User: The target is a DUF6756 family protein from an unclassified Paenibacillus.
Target sequence: MDSLSVRAEICASFVDKDYSKLRDIIQDEFIWFIAEDRYDKLWLYEGKTATILQVIPELCRLNEYYLISKKLHWLLCEDHHDMLHLSGQPIIDRWMRYESSNP
Starting nanobody, numbered sequentially: QVQLVESGGGLVQAGGSLRLSCAASGATISRFIMTWFRQAPGKEREFVAAVNGGTGATTYLPSVKGRFTISRDNAKNTVYLQMSSLKPEDTAVYYCGGLPRRPFSSDDPLGYWGQGTQVTVSS

The predicted pose of the binder on its target:
Amino acid sequence: MDSLSVRAEICASFVDKDYSKLRDIIQDEFIWFIAEDRYDKLWLYEGKTATILQVIPELCRLNEYYLISKKLHWLLCEDHHDMLHLSGQPIIDRWMRYESSNP
Amino acid sequence: QVQLVESGGGLVQAGGSLRLSCAASGATISRFIMTWFRQAPGKEREFVAAVNGGTGATTYLPSVKGRFTISRDNAKNTVYLQMSSLKPEDTAVYYCGGLPRRPFSSDDPLGYWGQGTQVTVSS
Repeated sequence: MDSLSVRAEICASFVDKDYSKLRDIIQDEFIWFIAEDRYDKLWLYEGKTATILQVIPELCRLNEYYLISKKLHWLLCEDHHDMLHLSGQPIIDRWMRYESSNP
Repeated sequence: QVQLVESGGGLVQAGGSLRLSCAASGATISRFIMTWFRQAPGKEREFVAAVNGGTGATTYLPSVKGRFTISRDNAKNTVYLQMSSLKPEDTAVYYCGGLPRRPFSSDDPLGYWGQGTQVTVSS
């Protein structure tokens, strides 16, 4: 079991809302989705990555949401300032490869 | 440095109850979404429950709803999982986690997880 302390190592603008990029970067078939809406209600879902990414743009009134590796190897958060925060070497490596291939 | 330390695990007979605790240090739990998840031998990790440390709002996966209760005590900076009507299939290592609610920066950790506490439910 890896250490459970995780830090943000990439913080990048996500104003373009390109969820297809996230689908390419997240290799896990199933992930956890945790979200807090603007009414401070808490949502939790485990499901297919593709389904979760398809649903997120249809949700409104979220403060923040988290996508979490079930093995706890990486985290992704979109905050309410349209910034993505990524932590964990596997997702960082895939992000960097994507950026290099799609300038 | 934020640390989460789980305790309260042990061996219990089916139908019994157990209360897990997660003591946080280096951060104030009211600023976090606090979570419990578990992993049984040979199985993938499974989410159990979450509580908004500030508002107290909760959510549960259906498999434990009605049997488990997550709560927090901000004065003790501690999160609890009250488990009742325990079944052998609840046997697992239980982990506490925390997700900062806001704001984030590249210098702030996104999440924290403890080392786990073993729960064993005998038939």

Reply: All structures and binding outcomes here are computed rather than measured.

User: What does S105D/P109L in the binder's CDR3 do?

Reply: It is predicted to be neutral, so the starting design remains the current lead. D105 gives up a faint contact with target H85, while L109 moves from grazing target V6 and R7 to resting against H85. Binder F104 gains contact with target H81, but backbone hydrogen bonds to target K71 and V6 disappear, perhaps cancelling the gains.

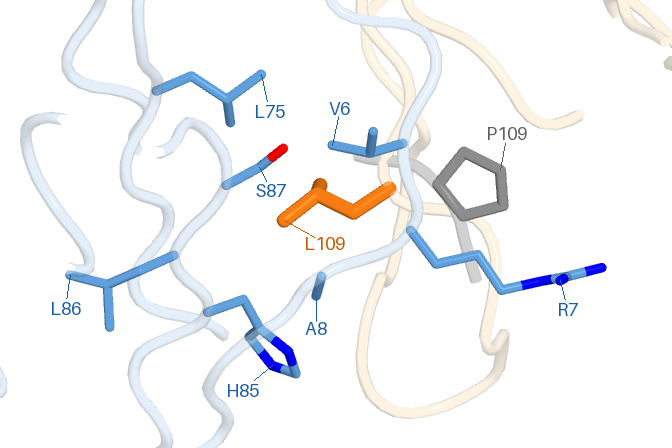
P109L near target V6, R7 and H85, with the old side chain gray, the new one orange and target residues blue. The close-ups each come from a single predicted structure, whose polar contacts are dashed; the text follows the consensus of the predictions, so the two can differ.

User: And L99D/R101T, in the same loop?

Reply: The modelled interaction gets much weaker. Binder L99 normally sits against target I34, Y66 and I68, and R101 forms salt bridges with target E36 and D40. The mutant cannot be placed reliably, but putting a charge on a hydrophobic patch and removing an acid's partner are both plausible costs.

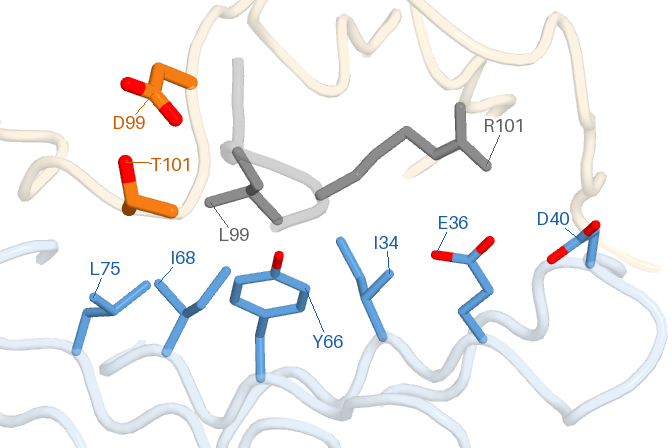
L99D/R101T with target I34, E36, D40, Y66 and I68.

User: What about R101I alone?

Reply: It comes out behind in the prediction. Isoleucine only brushes target E36, E64 and Y66, and both salt bridges vanish. This single mutation suggests that arginine's charge and reach matter beside these acids.

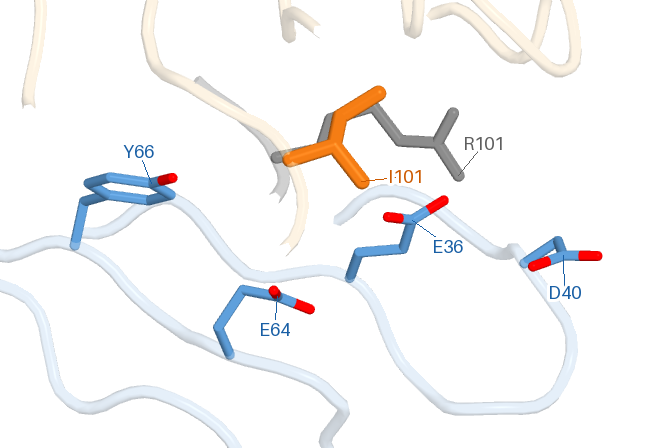
R101I with target E36, D40, E64 and Y66.

User: How does R102Y/S106G in CDR3 fare?

Reply: Predicted binding is essentially unchanged, and the current lead stays. Tyrosine lies against target H80 as arginine did, and position 106 remains only loosely in touch with target A8. Neither original side chain has a salt bridge or hydrogen bond to the target in this model, which may explain the tolerance.

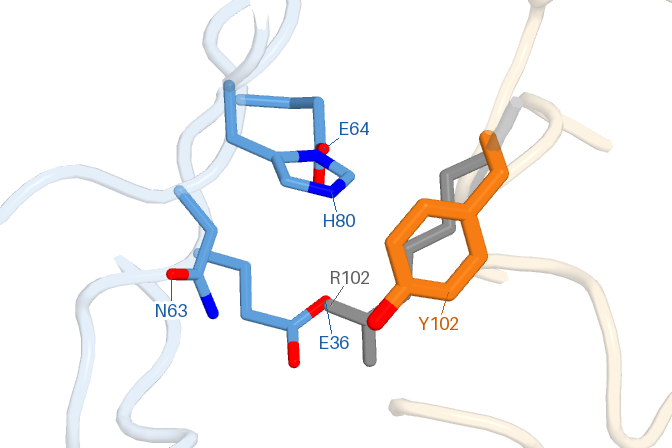
R102Y with target E36, N63, E64 and H80.

User: What happens with I33V in CDR1?

Reply: This is expected to be a stronger binder, and it becomes the current lead. Valine, one carbon smaller, keeps contact with target L42 but lets go of target I34, while binder N52 now also meets L42. The smaller side chain may let its neighbours settle more closely, though the contacts do not fully explain the gain.

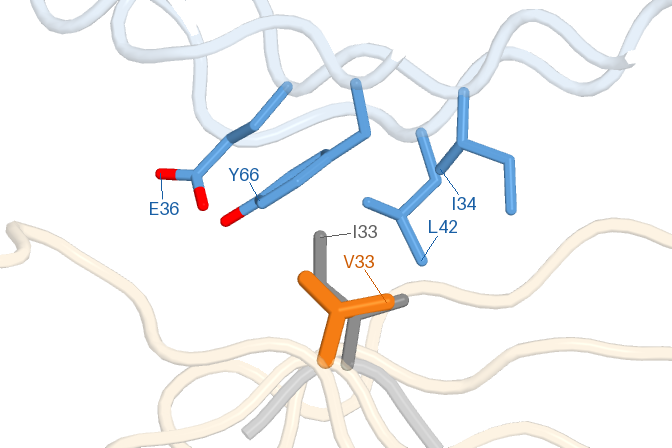
I33V with target I34, E36, L42 and Y66.

User: Next is N52G/P103R, in CDR2 and CDR3.

Reply: The pair is predicted to be deleterious. Glycine loses N52's hydrogen bond to target E36 and most of its contact with L42. Binder P103 nestles against target E64, C77, D79 and H85, whereas arginine only skims that area. The pose also shifts, and either mutation could be responsible.

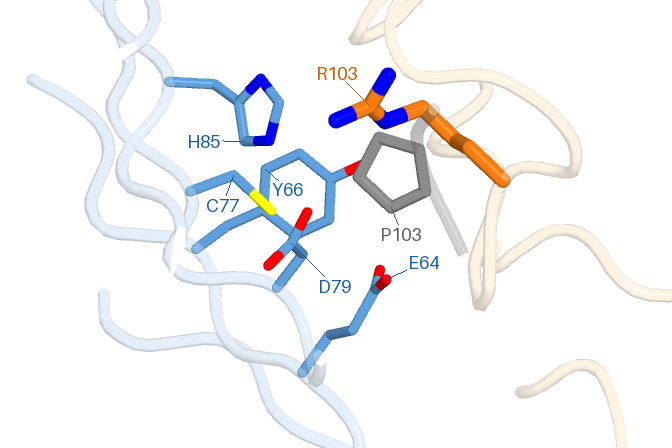
P103R with target E64, Y66, C77, D79 and H85.

User: Is N52Q/R102K any different?

Reply: It falls far behind in the prediction, although both mutations are conservative. The longer glutamine misses the hydrogen bond to target E36. In the current lead, binder R102 forms salt bridges with target E36 and E64 and a backbone hydrogen bond to E64; lysine merely lies against target E64 and H80. Geometry seems to matter as well as chemical class.

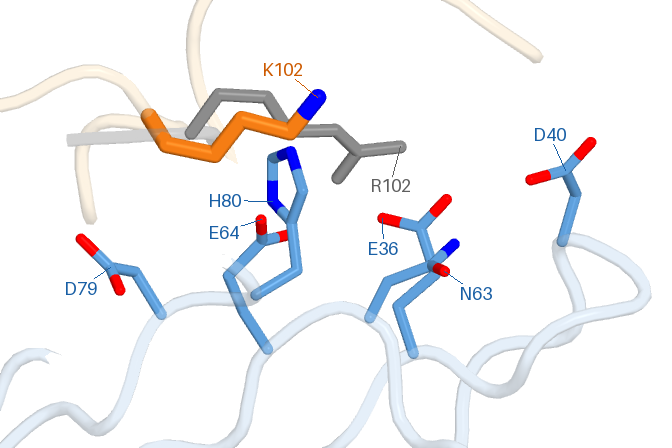
R102K with target E36, N63, E64 and H80.

User: What does L99F/R102E do?

Reply: The modelled interaction gets weaker. Phenylalanine keeps leucine's contacts with target I34, Y66 and I68 and adds L75. Glutamate, however, replaces R102's salt bridges with a negative charge close to target E64 and D79. Repulsion is a likely cost, but neither mutation is tested alone.

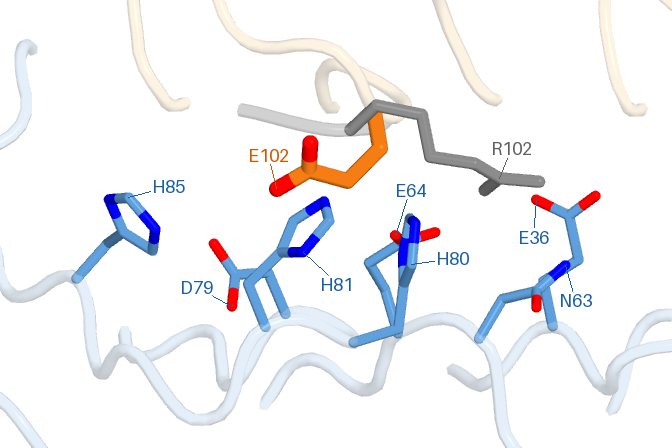
R102E with target E36, E64, D79 and H80.

User: And N52G/P109Y?

Reply: This is expected to be a much weaker binder. The hydrogen bond from position 52 to target E36 is again missing, and tyrosine leans on target V6 where proline leaned on R7. Binder R102 also loses its salt bridge to target E36 and its backbone hydrogen bond to E64, so the disruption appears to spread.

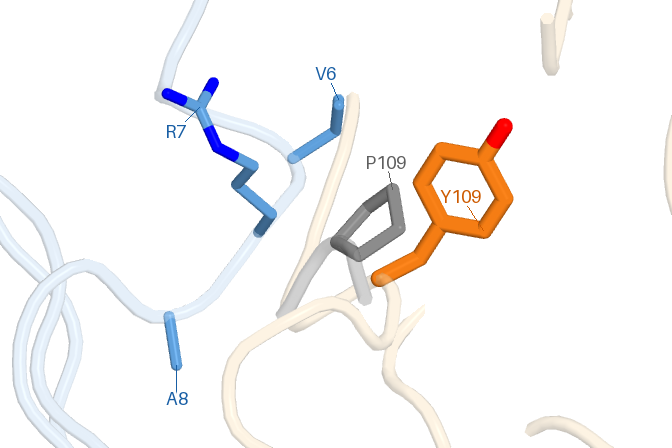
P109Y with target V6, R7 and A8.

User: How about L99K/L110G in CDR3?

Reply: It is predicted to be strongly deleterious. No trustworthy pose emerges, so only the old contacts offer clues. Lysine puts a charge where binder L99 covers hydrophobic residues, and glycine removes the L110 side chain that fits among target A8, L75, H85, L86 and S87.

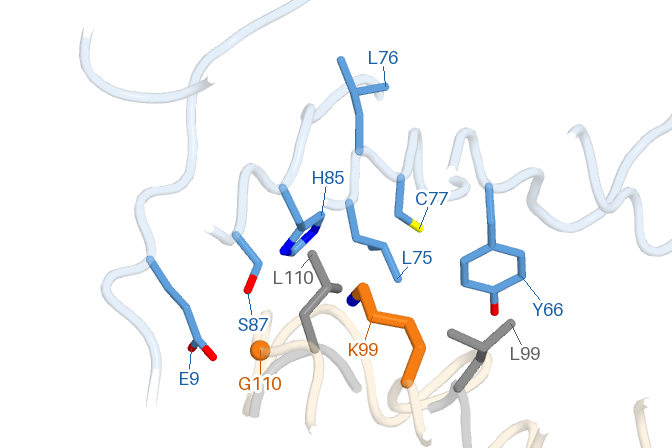
L99K/L110G with target Y66, L75, H85 and S87.

User: What comes of A57G in CDR2 with R101Y?

Reply: The modelled interaction gets far weaker. Binder A57 has only faint contacts around target D40 to L42, which glycine loses. Tyrosine cannot replace R101's salt bridge with target E36, and binder R102 loses its own bridge to that acid too. Together with R101I, this points to a need for positive charge here.

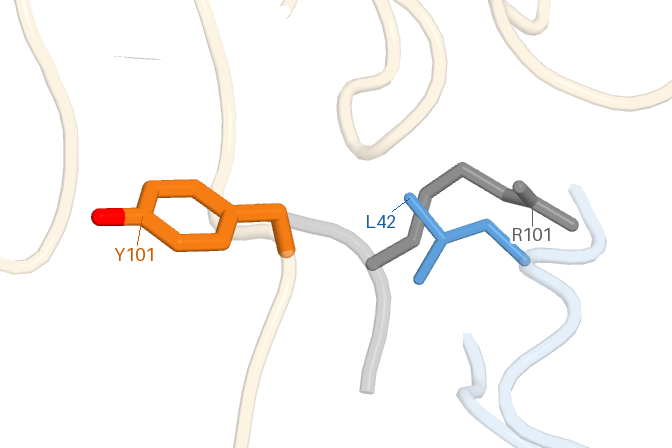
R101Y near target L42, with the old binder laid onto the new pose.

User: And A50S in CDR2 with L110F?

Reply: The design comes out well behind in the prediction. Position 50 is marginal to the interface before and after. Phenylalanine keeps only target S87 among leucine's partners, and the backbone hydrogen bond to target V6 is lost. The ring may be too bulky for this site, though serine's share is unknown.

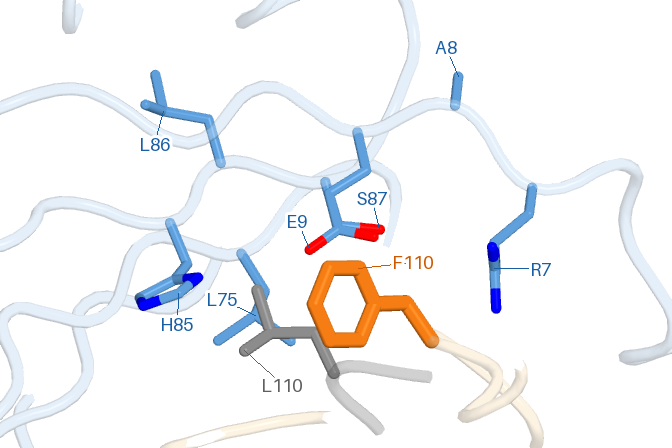
L110F with target A8, L75, H85, L86 and S87.

User: What does P100Q/G111A in CDR3 do?

Reply: It is predicted to be beneficial and is carried forward as the current lead. Glutamine preserves proline's backbone hydrogen bond to target Y66. Alanine keeps the backbone pairing with target V6 and adds nonpolar contact with that residue, while binder P109 gains target S5. A snugger fit along this strand could outweigh the contacts lost elsewhere, but this step cannot separate the mutations.

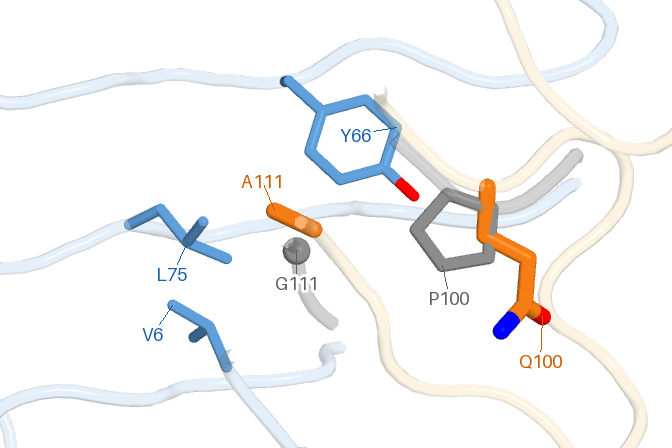
G111A/P100Q with target V6, Y66 and L75.

User: What about V33L/N52S?

Reply: A much weaker binder is expected. Leucine reaches target I34 and Y66 as well as L42, but serine fails to hydrogen bond with target E36. The pose shifts, pulling binder L99 off target I34 and I68 and breaking Q100's bond to target Y66. Extra bulk at position 33 may displace CDR3, and the lost N52 bond may contribute.

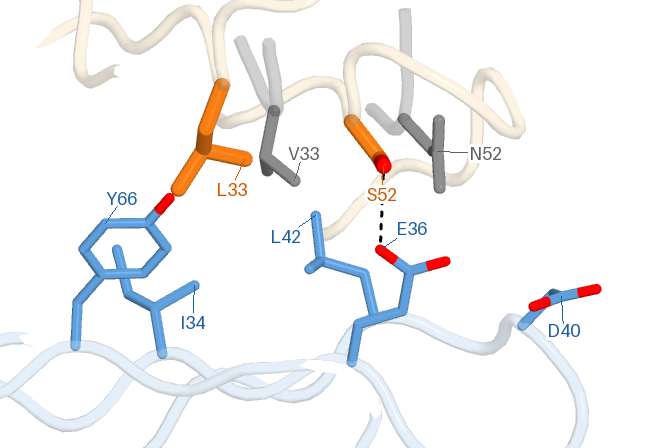
V33L/N52S with target I34, E36, L42 and Y66.

User: How does P103N/D107W in CDR3 fare?

Reply: The modelled interaction gets stronger, making this the current lead. Asparagine gives up proline's contact with target E64, while position 107 goes from grazing target R7 to forming a backbone hydrogen bond with it. In the binder's framework, R45 gains a backbone hydrogen bond to target W32, and F47 meets target I68 and L72. The binder may be seated better overall, with neither mutation clearly responsible.

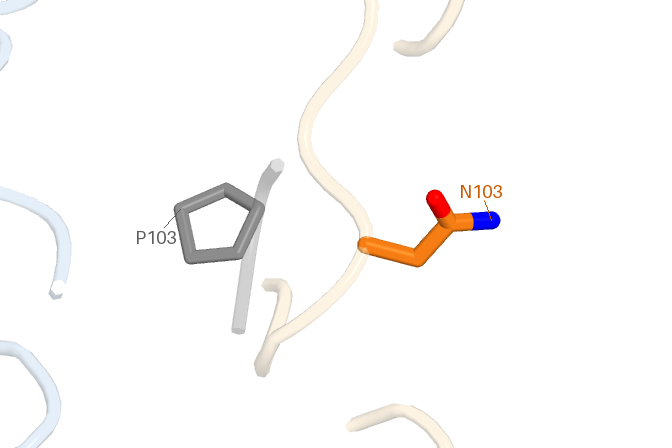
P103N, with the old binder laid onto the new pose and no target residue close enough to draw.

User: And T55S in CDR2 with A111G?

Reply: This comes out behind in the prediction and is not kept. Each mutation removes a methyl group. Serine hardly reaches target D40, which threonine rests against, and glycine loses both the packing and the backbone hydrogen bond with target V6. That fits a useful role for binder A111, without isolating it.

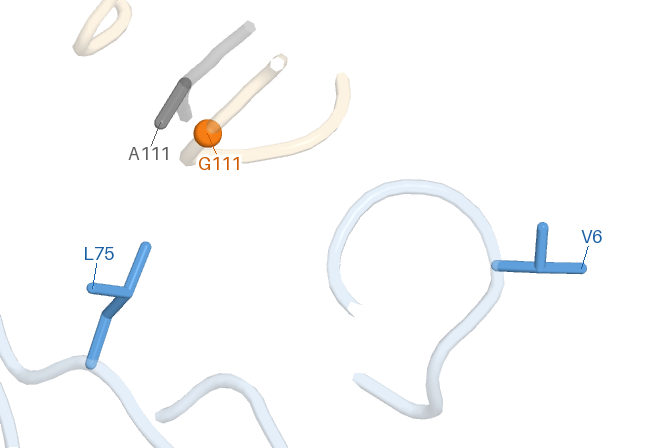
A111G with target V6 and L75.

User: Which design is best overall?

Reply: The one carrying I33V/P100Q/P103N/D107W/G111A is expected to be a much stronger binder than the start, and its interface is modelled with confidence.
Final sequence: QVQLVESGGGLVQAGGSLRLSCAASGATISRFVMTWFRQAPGKEREFVAAVNGGTGATTYLPSVKGRFTISRDNAKNTVYLQMSSLKPEDTAVYYCGGLQRRNFSSWDPLAYWGQGTQVTVSS

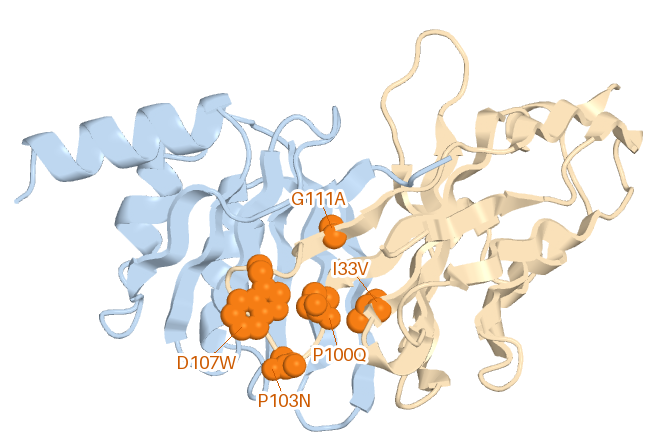
The final complex, with the target pale blue, the binder pale orange and side chains that differ from the start as orange spheres.

User: What does this target want from a binder?

Reply: The predictions favor hydrophobic cover beside well-placed polar contacts. Binder position 99 suits a nonpolar side chain such as leucine over target I34, Y66 and I68, and position 33 suits a compact valine against target L42. Target E36 is best served by binder N52, R101 and R102.

Binder L110, A111 and W113 pair through their backbones with the target strand at L4 and V6, where leucine at 110 and a small alanine at 111 appear to fit well. Framework residues F37, R45 and F47 cover the area around target W32 and L72, and binder E44 pairs with target K70. Positions 105 and 106 look more tolerant.

The predictions argue against charge at binder position 99, losing arginine at 101, an acid at 102, glycine or a bulky ring at 110, and replacing N52. Most of that evidence comes from paired mutations; only I33V and R101I are tested alone.